Researcher: The target is a DUF4397 domain-containing protein from Chitinophagaceae, and the binder is a nanobody. Both chains are numbered sequentially as shown.

Target sequence: MRALVLGDDLTAPAAGKAHIRFLHLSPDAPNVDIELARTGASSINLTNIPYVGPTPAANLNVFTPVDAGDYTVNVRAAGTSPVVLTAPLTFTAGKIYTIYARGLLANGVGTADGLGASVILHN

Starting nanobody, the first reference: EVQLVESGGGLVQPGGSLRLSCAASGFTVSDYLVAWFRQAPGKEREGVSGIQEGLRITYYADSVKGRFTISSDNAKNTVYLQMNSLRPEDTAVYYCARGPDGTPPPLEEEYMGYWGKGTLVTVSS

Predicted starting complex, target first:
Amino acid sequence: MRALVLGDDLTAPAAGKAHIRFLHLSPDAPNVDIELARTGASSINLTNIPYVGPTPAANLNVFTPVDAGDYTVNVRAAGTSPVVLTAPLTFTAGKIYTIYARGLLANGVGTADGLGASVILHN
Amino acid sequence: EVQLVESGGGLVQPGGSLRLSCAASGFTVSDYLVAWFRQAPGKEREGVSGIQEGLRITYYADSVKGRFTISSDNAKNTVYLQMNSLRPEDTAVYYCARGPDGTPPPLEEEYMGYWGKGTLVTVSS
């Protein structure tokens, strides 16, 4: 087993914004498409995100500013239409988050040891 | 010199499709947010869709989600907007714009630094 160590850019978000980063840490799941949807606003989509691997690509360790608010997070196998995992997620202004897919797809979706999503608040 | 040249606009019937192209020069499209905005007669210019391919991020306005698809072709340094299931309310001048270097800003007009001249899309019988 090998620890994944990432540098965190904790630059304060601009007024009304939060910062988010998504990491794919489910080793047996395919690449994923992630949709962050909010009614009445633009959706933010992360496409074809691979499992992080032993040496994470620099572009996968970048925080992205988003409007604060209540979102629905939808996860799909990359390039497909069916949603395989969905969850509500609230981003509070001024806060910095990492969202990660974790667990084993072989253990089911949404189970304790299966494919799911978790959130780290950095500040 | 940064340039953005839109093409592909035209007249199309409701339910039809168009593909807009934004040919970029003076920068690499995958390194920046490249976005489509539109301005209908009598309305403010609004964000439609954006892509920063190098960070694997796309944006879609709620009104176009499921109907429009943004993509890029890095070999041609070009961003595309595939518009399907067009409606009369999609009638507008469509502009290509580029955001600043680095982390993409919100899909809002005031964060764009460079603009094309626009291409007219008319959806009418």

All structures and binding effects discussed here are computed from models, and no experiment has tested them.

Researcher: Start with CDR2 of the nanobody. What does p.Arg56Met do?

Modeller: This mutant is expected to be a weaker binder, so the reference stays as it is. In the reference, the binder's Arg56 pairs backbone to backbone with target Thr47, its side chain hydrogen-bonds to the backbone of target Asn48, and it also packs against target Ile49. Met56 keeps the backbone pairing and the contact with Ile49, and adds packing on target Pro50. What disappears is the side-chain hydrogen bond to Asn48. Methionine is long and greasy but cannot replace that polar link, which probably accounts for the loss.

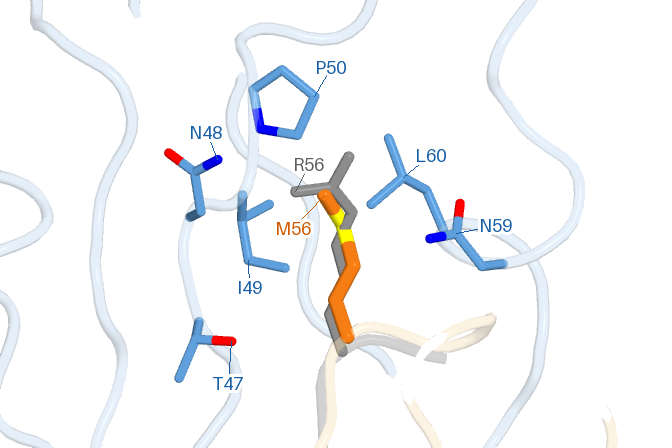
Close-up of p.Arg56Met, with the old side chain in gray, the new one in orange and target residues Thr47, Asn48, Ile49 and Pro50 in blue. Throughout, dashed lines are the polar contacts of just the one model drawn; the text follows the consensus of the predictions, so the two can differ.

Researcher: Next is a double mutant, p.Ile57Asp + p.Pro104Asp, with one replacement in CDR2 and one in CDR3. How does it compare?

Modeller: Predicted binding is much weaker, and neither replacement is kept. Ile57 of the reference packs on target Leu46 and Thr64, while Pro104 makes only marginal contact with target Thr64 and Pro65. With both aspartates in place, the model no longer settles on a placement that can be trusted, so there are no new contacts to read. A likely reason is that a negative charge at position 57 suits the greasy surface of Leu46 badly. The two changes come together, however, so their shares of the damage cannot be separated.

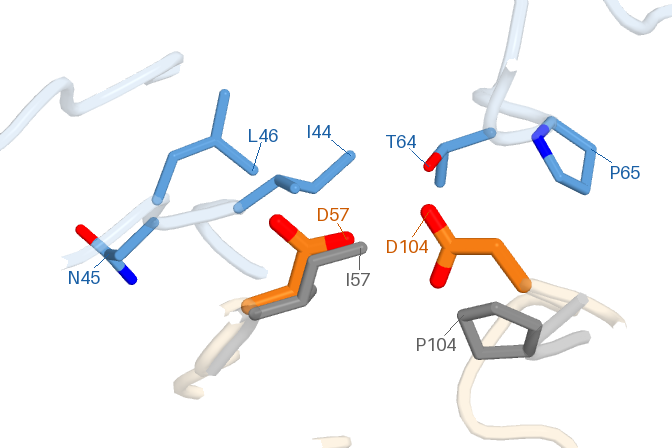
Close-up of p.Ile57Asp + p.Pro104Asp, laid onto the earlier design's pose, with target residues Leu46, Thr64 and Pro65.

Researcher: What about p.Tyr59Phe + p.Pro104Leu? The first removes only a hydroxyl group, and the second exchanges one nonpolar side chain for another.

Modeller: The mutant is inferior by the score, and by a wide margin, so the reference is unchanged. The binder's Tyr59, in CDR2, packs on target Ile44 in the reference; Pro104 is the same lightly touching CDR3 residue as before. The mutant's predicted placement is unreliable, which leaves its contacts unknown. Phenylalanine keeps the aromatic ring, so loss of aromaticity cannot be the explanation. Nothing in the contacts shows which replacement matters more.

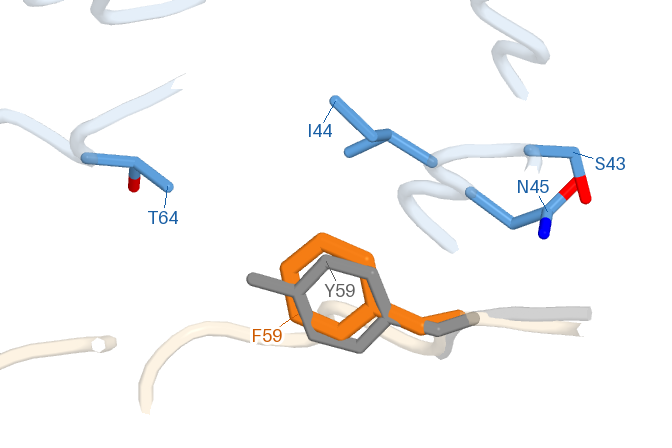
Close-up of p.Tyr59Phe, with target residues Ser43, Ile44, Asn45 and Thr64.

Researcher: Back to position 56, this time with a short polar side chain: p.Arg56Ser.

Modeller: Predicted binding is much weaker, a larger drop than with methionine. The reference still has Arg56, with its backbone pairing to target Thr47, its side-chain hydrogen bond to the Asn48 backbone and its packing on Ile49. For Ser56 the model offers no dependable pose. Serine is polar but far smaller than arginine, so it probably cannot supply both the packing and the polar contact. This replacement stands alone, so the predicted loss belongs to it.

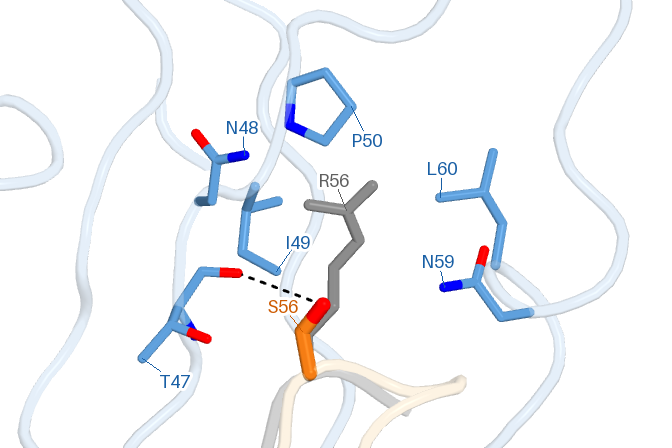
Close-up of p.Arg56Ser, with target residues Thr47, Asn48, Ile49 and Pro50.

Researcher: And two neighbours changed at once, p.Arg56Pro + p.Ile57Thr?

Modeller: This mutant, too, is expected to be a much weaker binder, and the reference carries on unaltered. At stake are Arg56, with its links to target Thr47, Asn48 and Ile49, and Ile57, which packs on target Leu46 and Thr64. The mutant is not placed with confidence. Proline has no backbone NH to offer as a hydrogen-bond donor, which may disturb a stretch that pairs with the target through its backbone. Threonine is also smaller and more polar than isoleucine, and the pair does not reveal which change costs more.

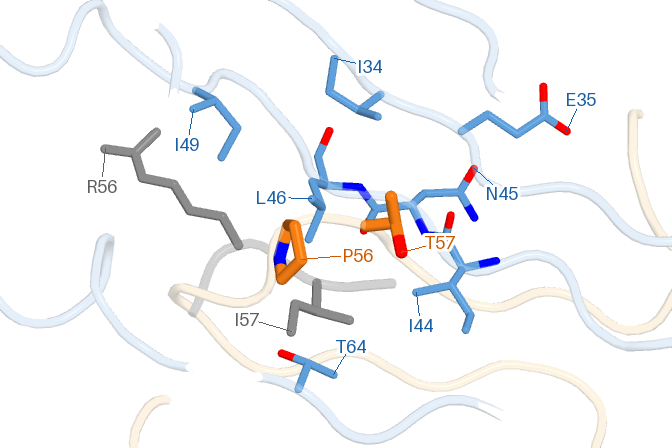
Close-up of p.Arg56Pro + p.Ile57Thr, laid onto the earlier design's pose, with target residues Leu46, Ile49 and Thr64.

Researcher: Consider p.Gly54Asn + p.Thr58Val, both in CDR2.

Modeller: By the score this mutant is superior, and it becomes the new reference, carrying Asn54 and Val58. The direct contacts hardly move. Position 54 hydrogen-bonds through its backbone to target Asn59 before and after, and position 58 keeps its backbone hydrogen bonds to target Asn45. The one listed gain is next door, where Ile57 now also packs on target Ile44. Since both positions work through their backbones, the new side chains may help indirectly, but the contacts do not say how, or which of the two deserves the credit.

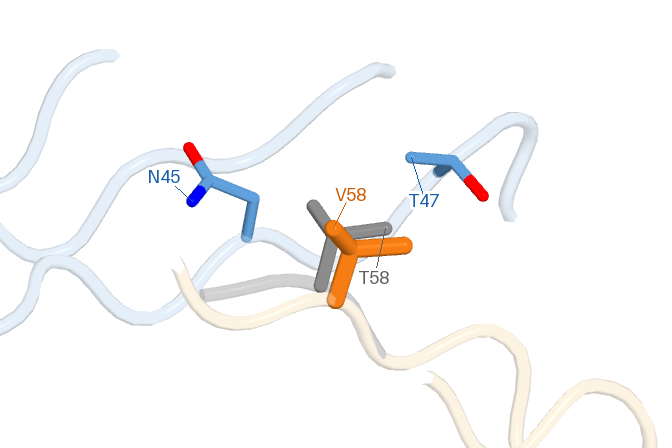
Close-up of p.Thr58Val, with target residues Asn45 and Thr47.

Researcher: With that reference, what follows from p.Leu55Phe + p.Pro106Leu?

Modeller: Predicted binding is much weaker, and the reference keeps Leu55 and Pro106. Leu55, in CDR2, packs on target Asn59 and Val62. Pro106, in CDR3, packs on target Lys17 and Pro65. No reliable placement emerges for the mutant. Phenylalanine is bulkier than leucine and may not fit the space beside Asn59 and Val62, but the simultaneous change at 106 leaves that open.

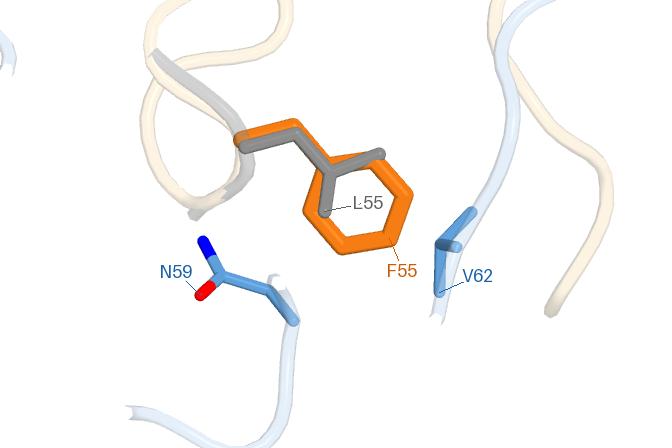
Close-up of p.Leu55Phe, with target residues Asn59 and Val62.

Researcher: Now a CDR3 replacement by itself, p.Pro105Gly.

Modeller: Predicted binding is much stronger, and Gly105 joins Asn54 and Val58 in the reference. The contacts would not suggest it: position 105 only grazes target Pro65 both before and after, and the neighbouring Pro106 even loses its packing on Pro65. Glycine is far more flexible than proline, so the loop may settle into a better shape. That remains an inference, since no listed contact accounts for the gain.

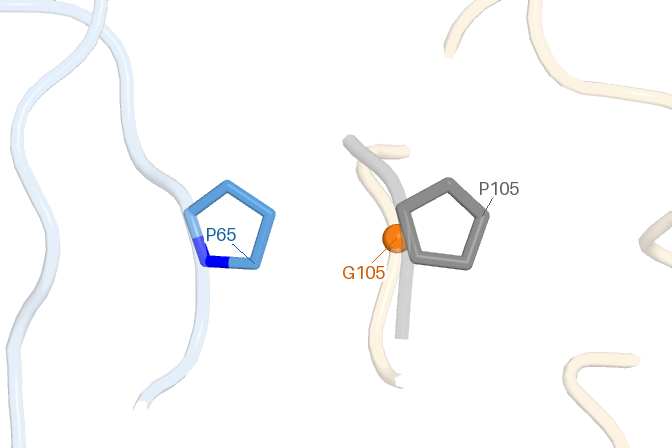
Close-up of p.Pro105Gly, with target residue Pro65.

Researcher: Further along CDR3, does p.Glu108Leu change the picture?

Modeller: It does, for the worse: the mutant is inferior by the score, by a large margin, and Glu108 stays. In the reference Glu108 forms a salt bridge with target Lys17, although it also sits near target Asp67, which carries the same negative charge. Leu108 removes that unfavourable proximity, but it gives up the salt bridge as well, and the model finds no trustworthy pose. Losing the charge partner of Lys17 is the probable reason.

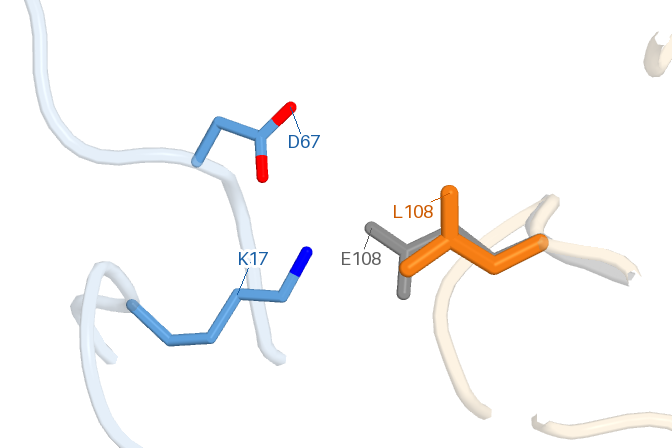
Close-up of p.Glu108Leu, laid onto the earlier design's pose, with target residues Lys17 and Asp67.

Researcher: Position 56 again, with p.Arg56Thr in the current reference.

Modeller: This is expected to be a much weaker binder, and Arg56 remains. The arginine's contacts are those seen from the beginning: backbone pairing with target Thr47, a side-chain hydrogen bond to the Asn48 backbone, and packing on Ile49. Thr56 has no confidently modelled contacts to set against them. As with serine, a small polar side chain is probably too short to do the work of arginine.

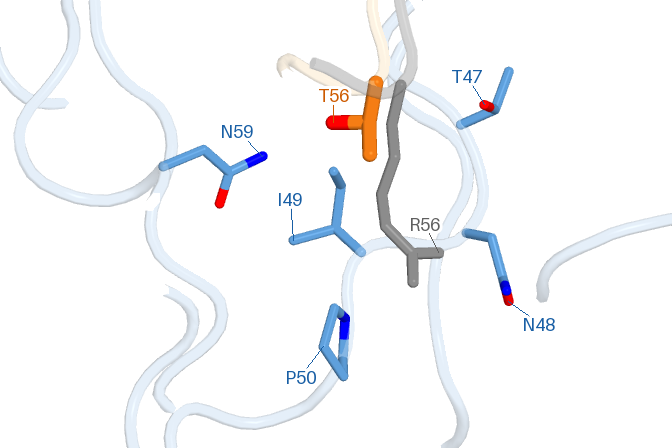
Close-up of p.Arg56Thr, with target residues Thr47, Asn48, Ile49 and Pro50.

Researcher: What if two CDR2 side chains shrink together, p.Ile57Val + p.Tyr59Ser?

Modeller: Predicted binding is much weaker, so neither is retained. Here the contacts are informative. Ile57 packs on target Ile44, Leu46 and Thr64, whereas Val57 only brushes that area. Tyr59 packs on Ile44, and Ser59 makes just slight contact around it. Val58 gains packing on target Asn45, but Tyr60 loses a backbone hydrogen bond to target Ser43, and Asp62 loses its hydrogen bond to the backbone of target Gly40. Less side-chain bulk over Ile44 probably loosens this edge, though the two replacements cannot be ranked.

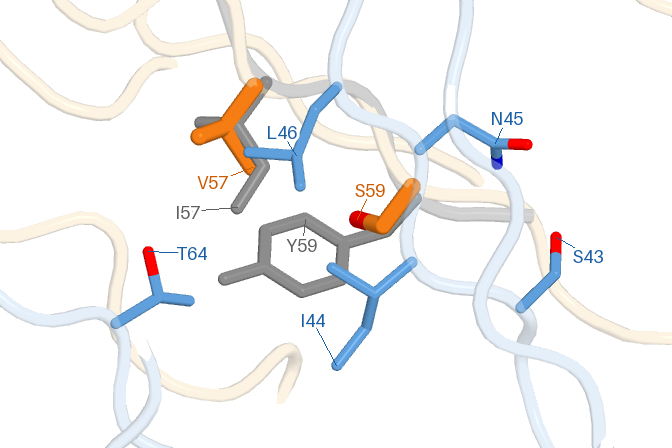
Close-up of p.Ile57Val + p.Tyr59Ser, with target residues Ser43, Ile44, Asn45, Leu46 and Thr64.

Researcher: Try p.Gln52His + p.Val58Thr. The second puts back the residue found in the starting nanobody.

Modeller: The mutant is expected to be a weaker binder, and the reference keeps Gln52 and Val58. Position 52, in CDR2, has no steady contact with the target as either glutamine or histidine. Position 58 holds the same backbone hydrogen bonds to target Asn45 with valine or threonine. The contacts therefore do not explain the drop. It is compatible with a preference for valine at 58, but the histidine could equally be responsible.

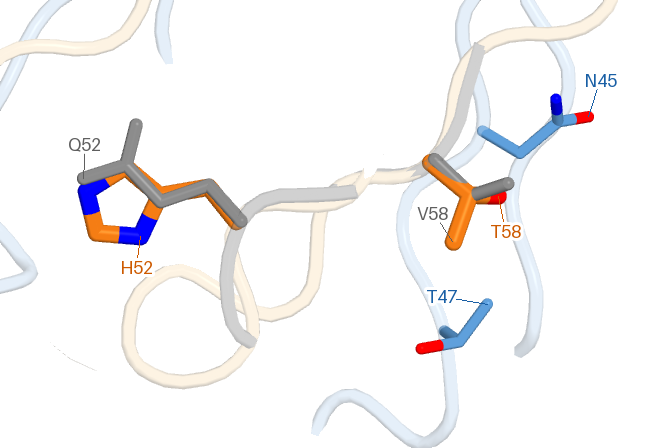
Close-up of p.Gln52His + p.Val58Thr, with target residues Asn45 and Thr47.

Researcher: Position 105 now holds glycine. How does a large aromatic fare there, p.Gly105Phe?

Modeller: Predicted binding is much weaker, and Gly105 stays. Phe105 touches target Pro65 no more firmly than glycine does. Elsewhere, Arg56 gains packing on target Asn48 and Pro50, and Pro106 regains its packing on Pro65, while Asp62 loses packing on target Gly40. Counting contacts would not forecast so large a loss. A bulky ring that finds no firm partner may simply suit this part of the loop poorly.

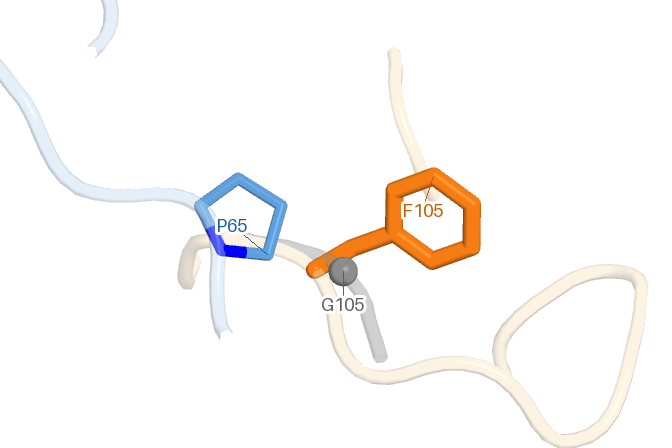
Close-up of p.Gly105Phe, with target residue Pro65.

Researcher: Then p.Tyr59Arg, a long charged side chain in place of the tyrosine.

Modeller: It is inferior by the score, plainly but not drastically, and Tyr59 is kept. Arg59 still packs on target Ile44, and its side chain gains a hydrogen bond to the backbone of target Pro65. Pro104 also packs on Pro65 in this mutant. On paper these are gains, so the listed contacts do not explain the weaker prediction. The case shows that an added hydrogen bond need not improve the overall result.

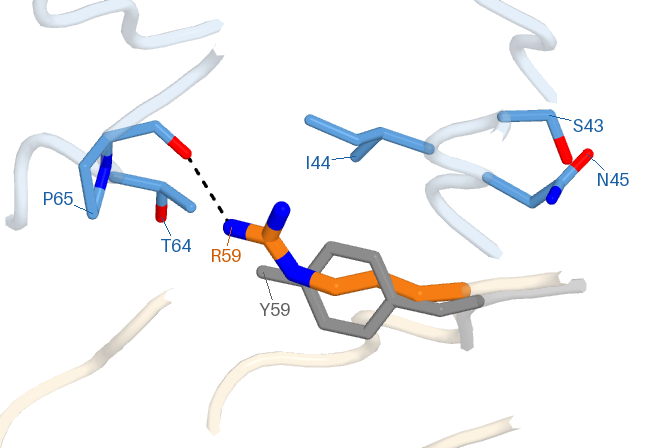
Close-up of p.Tyr59Arg, with target residues Ser43, Ile44, Asn45, Thr64 and Pro65.

Researcher: The same side chain two places earlier, p.Ile57Arg?

Modeller: Predicted binding is weaker, and Ile57 stays. The isoleucine packs on target Ile44, Leu46 and Thr64. Arg57 retains packing on Leu46 and hydrogen-bonds to Thr64, but it no longer packs on Ile44. A charged side chain is probably a poor exchange for a greasy one beside Ile44 and Leu46, even with a new hydrogen bond.

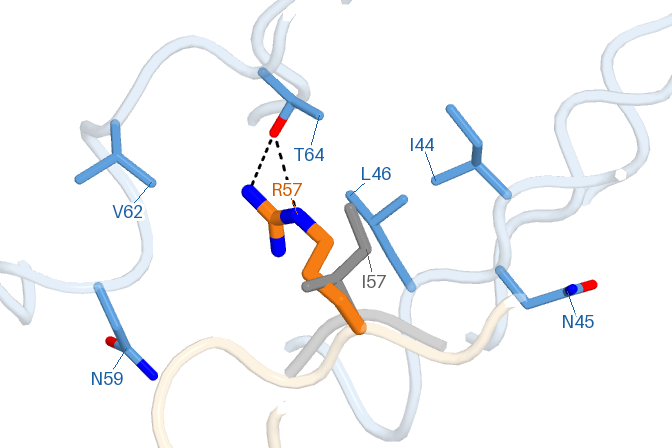
Close-up of p.Ile57Arg, with target residues Ile44, Leu46 and Thr64.

Researcher: And p.Arg56Leu + p.Val58Tyr?

Modeller: This mutant is expected to be a much weaker binder, and the reference is retained. Arg56 brings its side-chain hydrogen bond to the Asn48 backbone and its packing on Ile49; Val58 brings backbone hydrogen bonds to Asn45. The mutant has no pose firm enough to interpret. Leucine cannot make arginine's side-chain hydrogen bond, which is a plausible part of the loss, but tyrosine at 58 may contribute too.

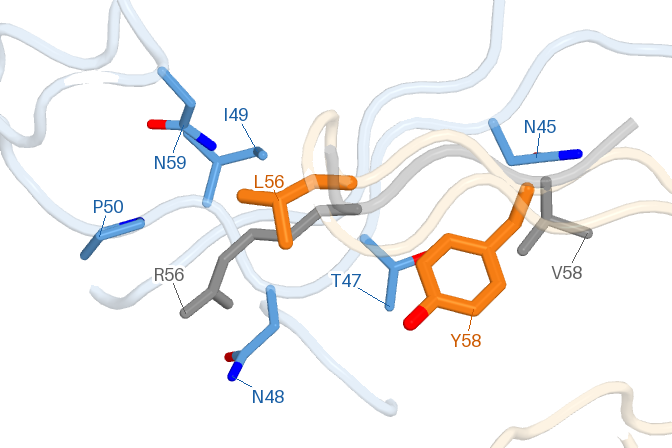
Close-up of p.Arg56Leu + p.Val58Tyr, with target residues Asn45, Thr47, Asn48 and Ile49.

Researcher: Which design stands as the overall best?

Modeller: The one carrying p.Gly54Asn + p.Thr58Val + p.Pro105Gly. Its predicted binding is much stronger than that of the starting nanobody, and its interface is modelled with confidence.

Best design: EVQLVESGGGLVQPGGSLRLSCAASGFTVSDYLVAWFRQAPGKEREGVSGIQENLRIVYYADSVKGRFTISSDNAKNTVYLQMNSLRPEDTAVYYCARGPDGTPGPLEEEYMGYWGKGTLVTVSS

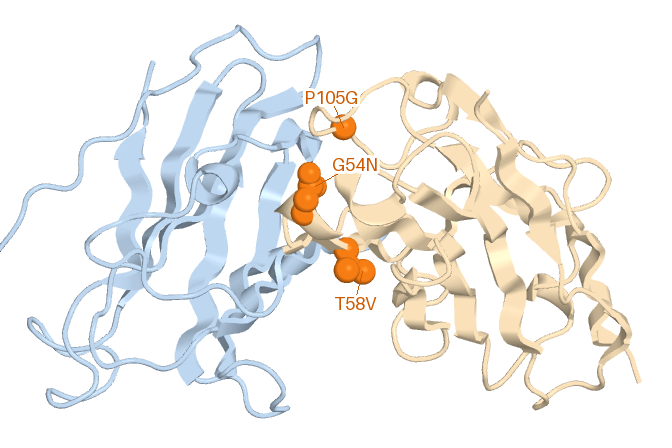
The whole complex of the best design, with the target in pale blue, the binder in pale orange and the replaced side chains Asn54, Val58 and Gly105 as orange spheres.

Researcher: What, then, does this target want from a binder?

Modeller: The predictions favor a CDR2 strand that pairs with the target's backbone around Ser43 to Thr47 and offers suitable side chains along the way. Position 56 wants arginine: methionine, serine and threonine each weaken predicted binding on their own, and proline and leucine fail in combinations. Position 57 wants a greasy side chain with the bulk of isoleucine, over Ile44, Leu46 and Thr64. Arginine is worse there by itself, while the evidence against aspartate, threonine and valine comes only from pairs.

Tyrosine is the best residue tried at 59, against Ile44, although only arginine is tested there alone. Leu55 fits beside Asn59 and Val62, with phenylalanine doubtful. Asn54 and Val58 are favored as a pair, with their separate merits unresolved.

In CDR3, Glu108 is worth keeping for its salt bridge with Lys17, and position 105 favors glycine over both proline and phenylalanine. At the framework edge, Asp62 contacts Gly40 and Lys65 forms a salt bridge with Glu35; neither is varied, so keeping them is the cautious choice. The things to avoid are short polar side chains at 56, charge at 57 and bulk at 105.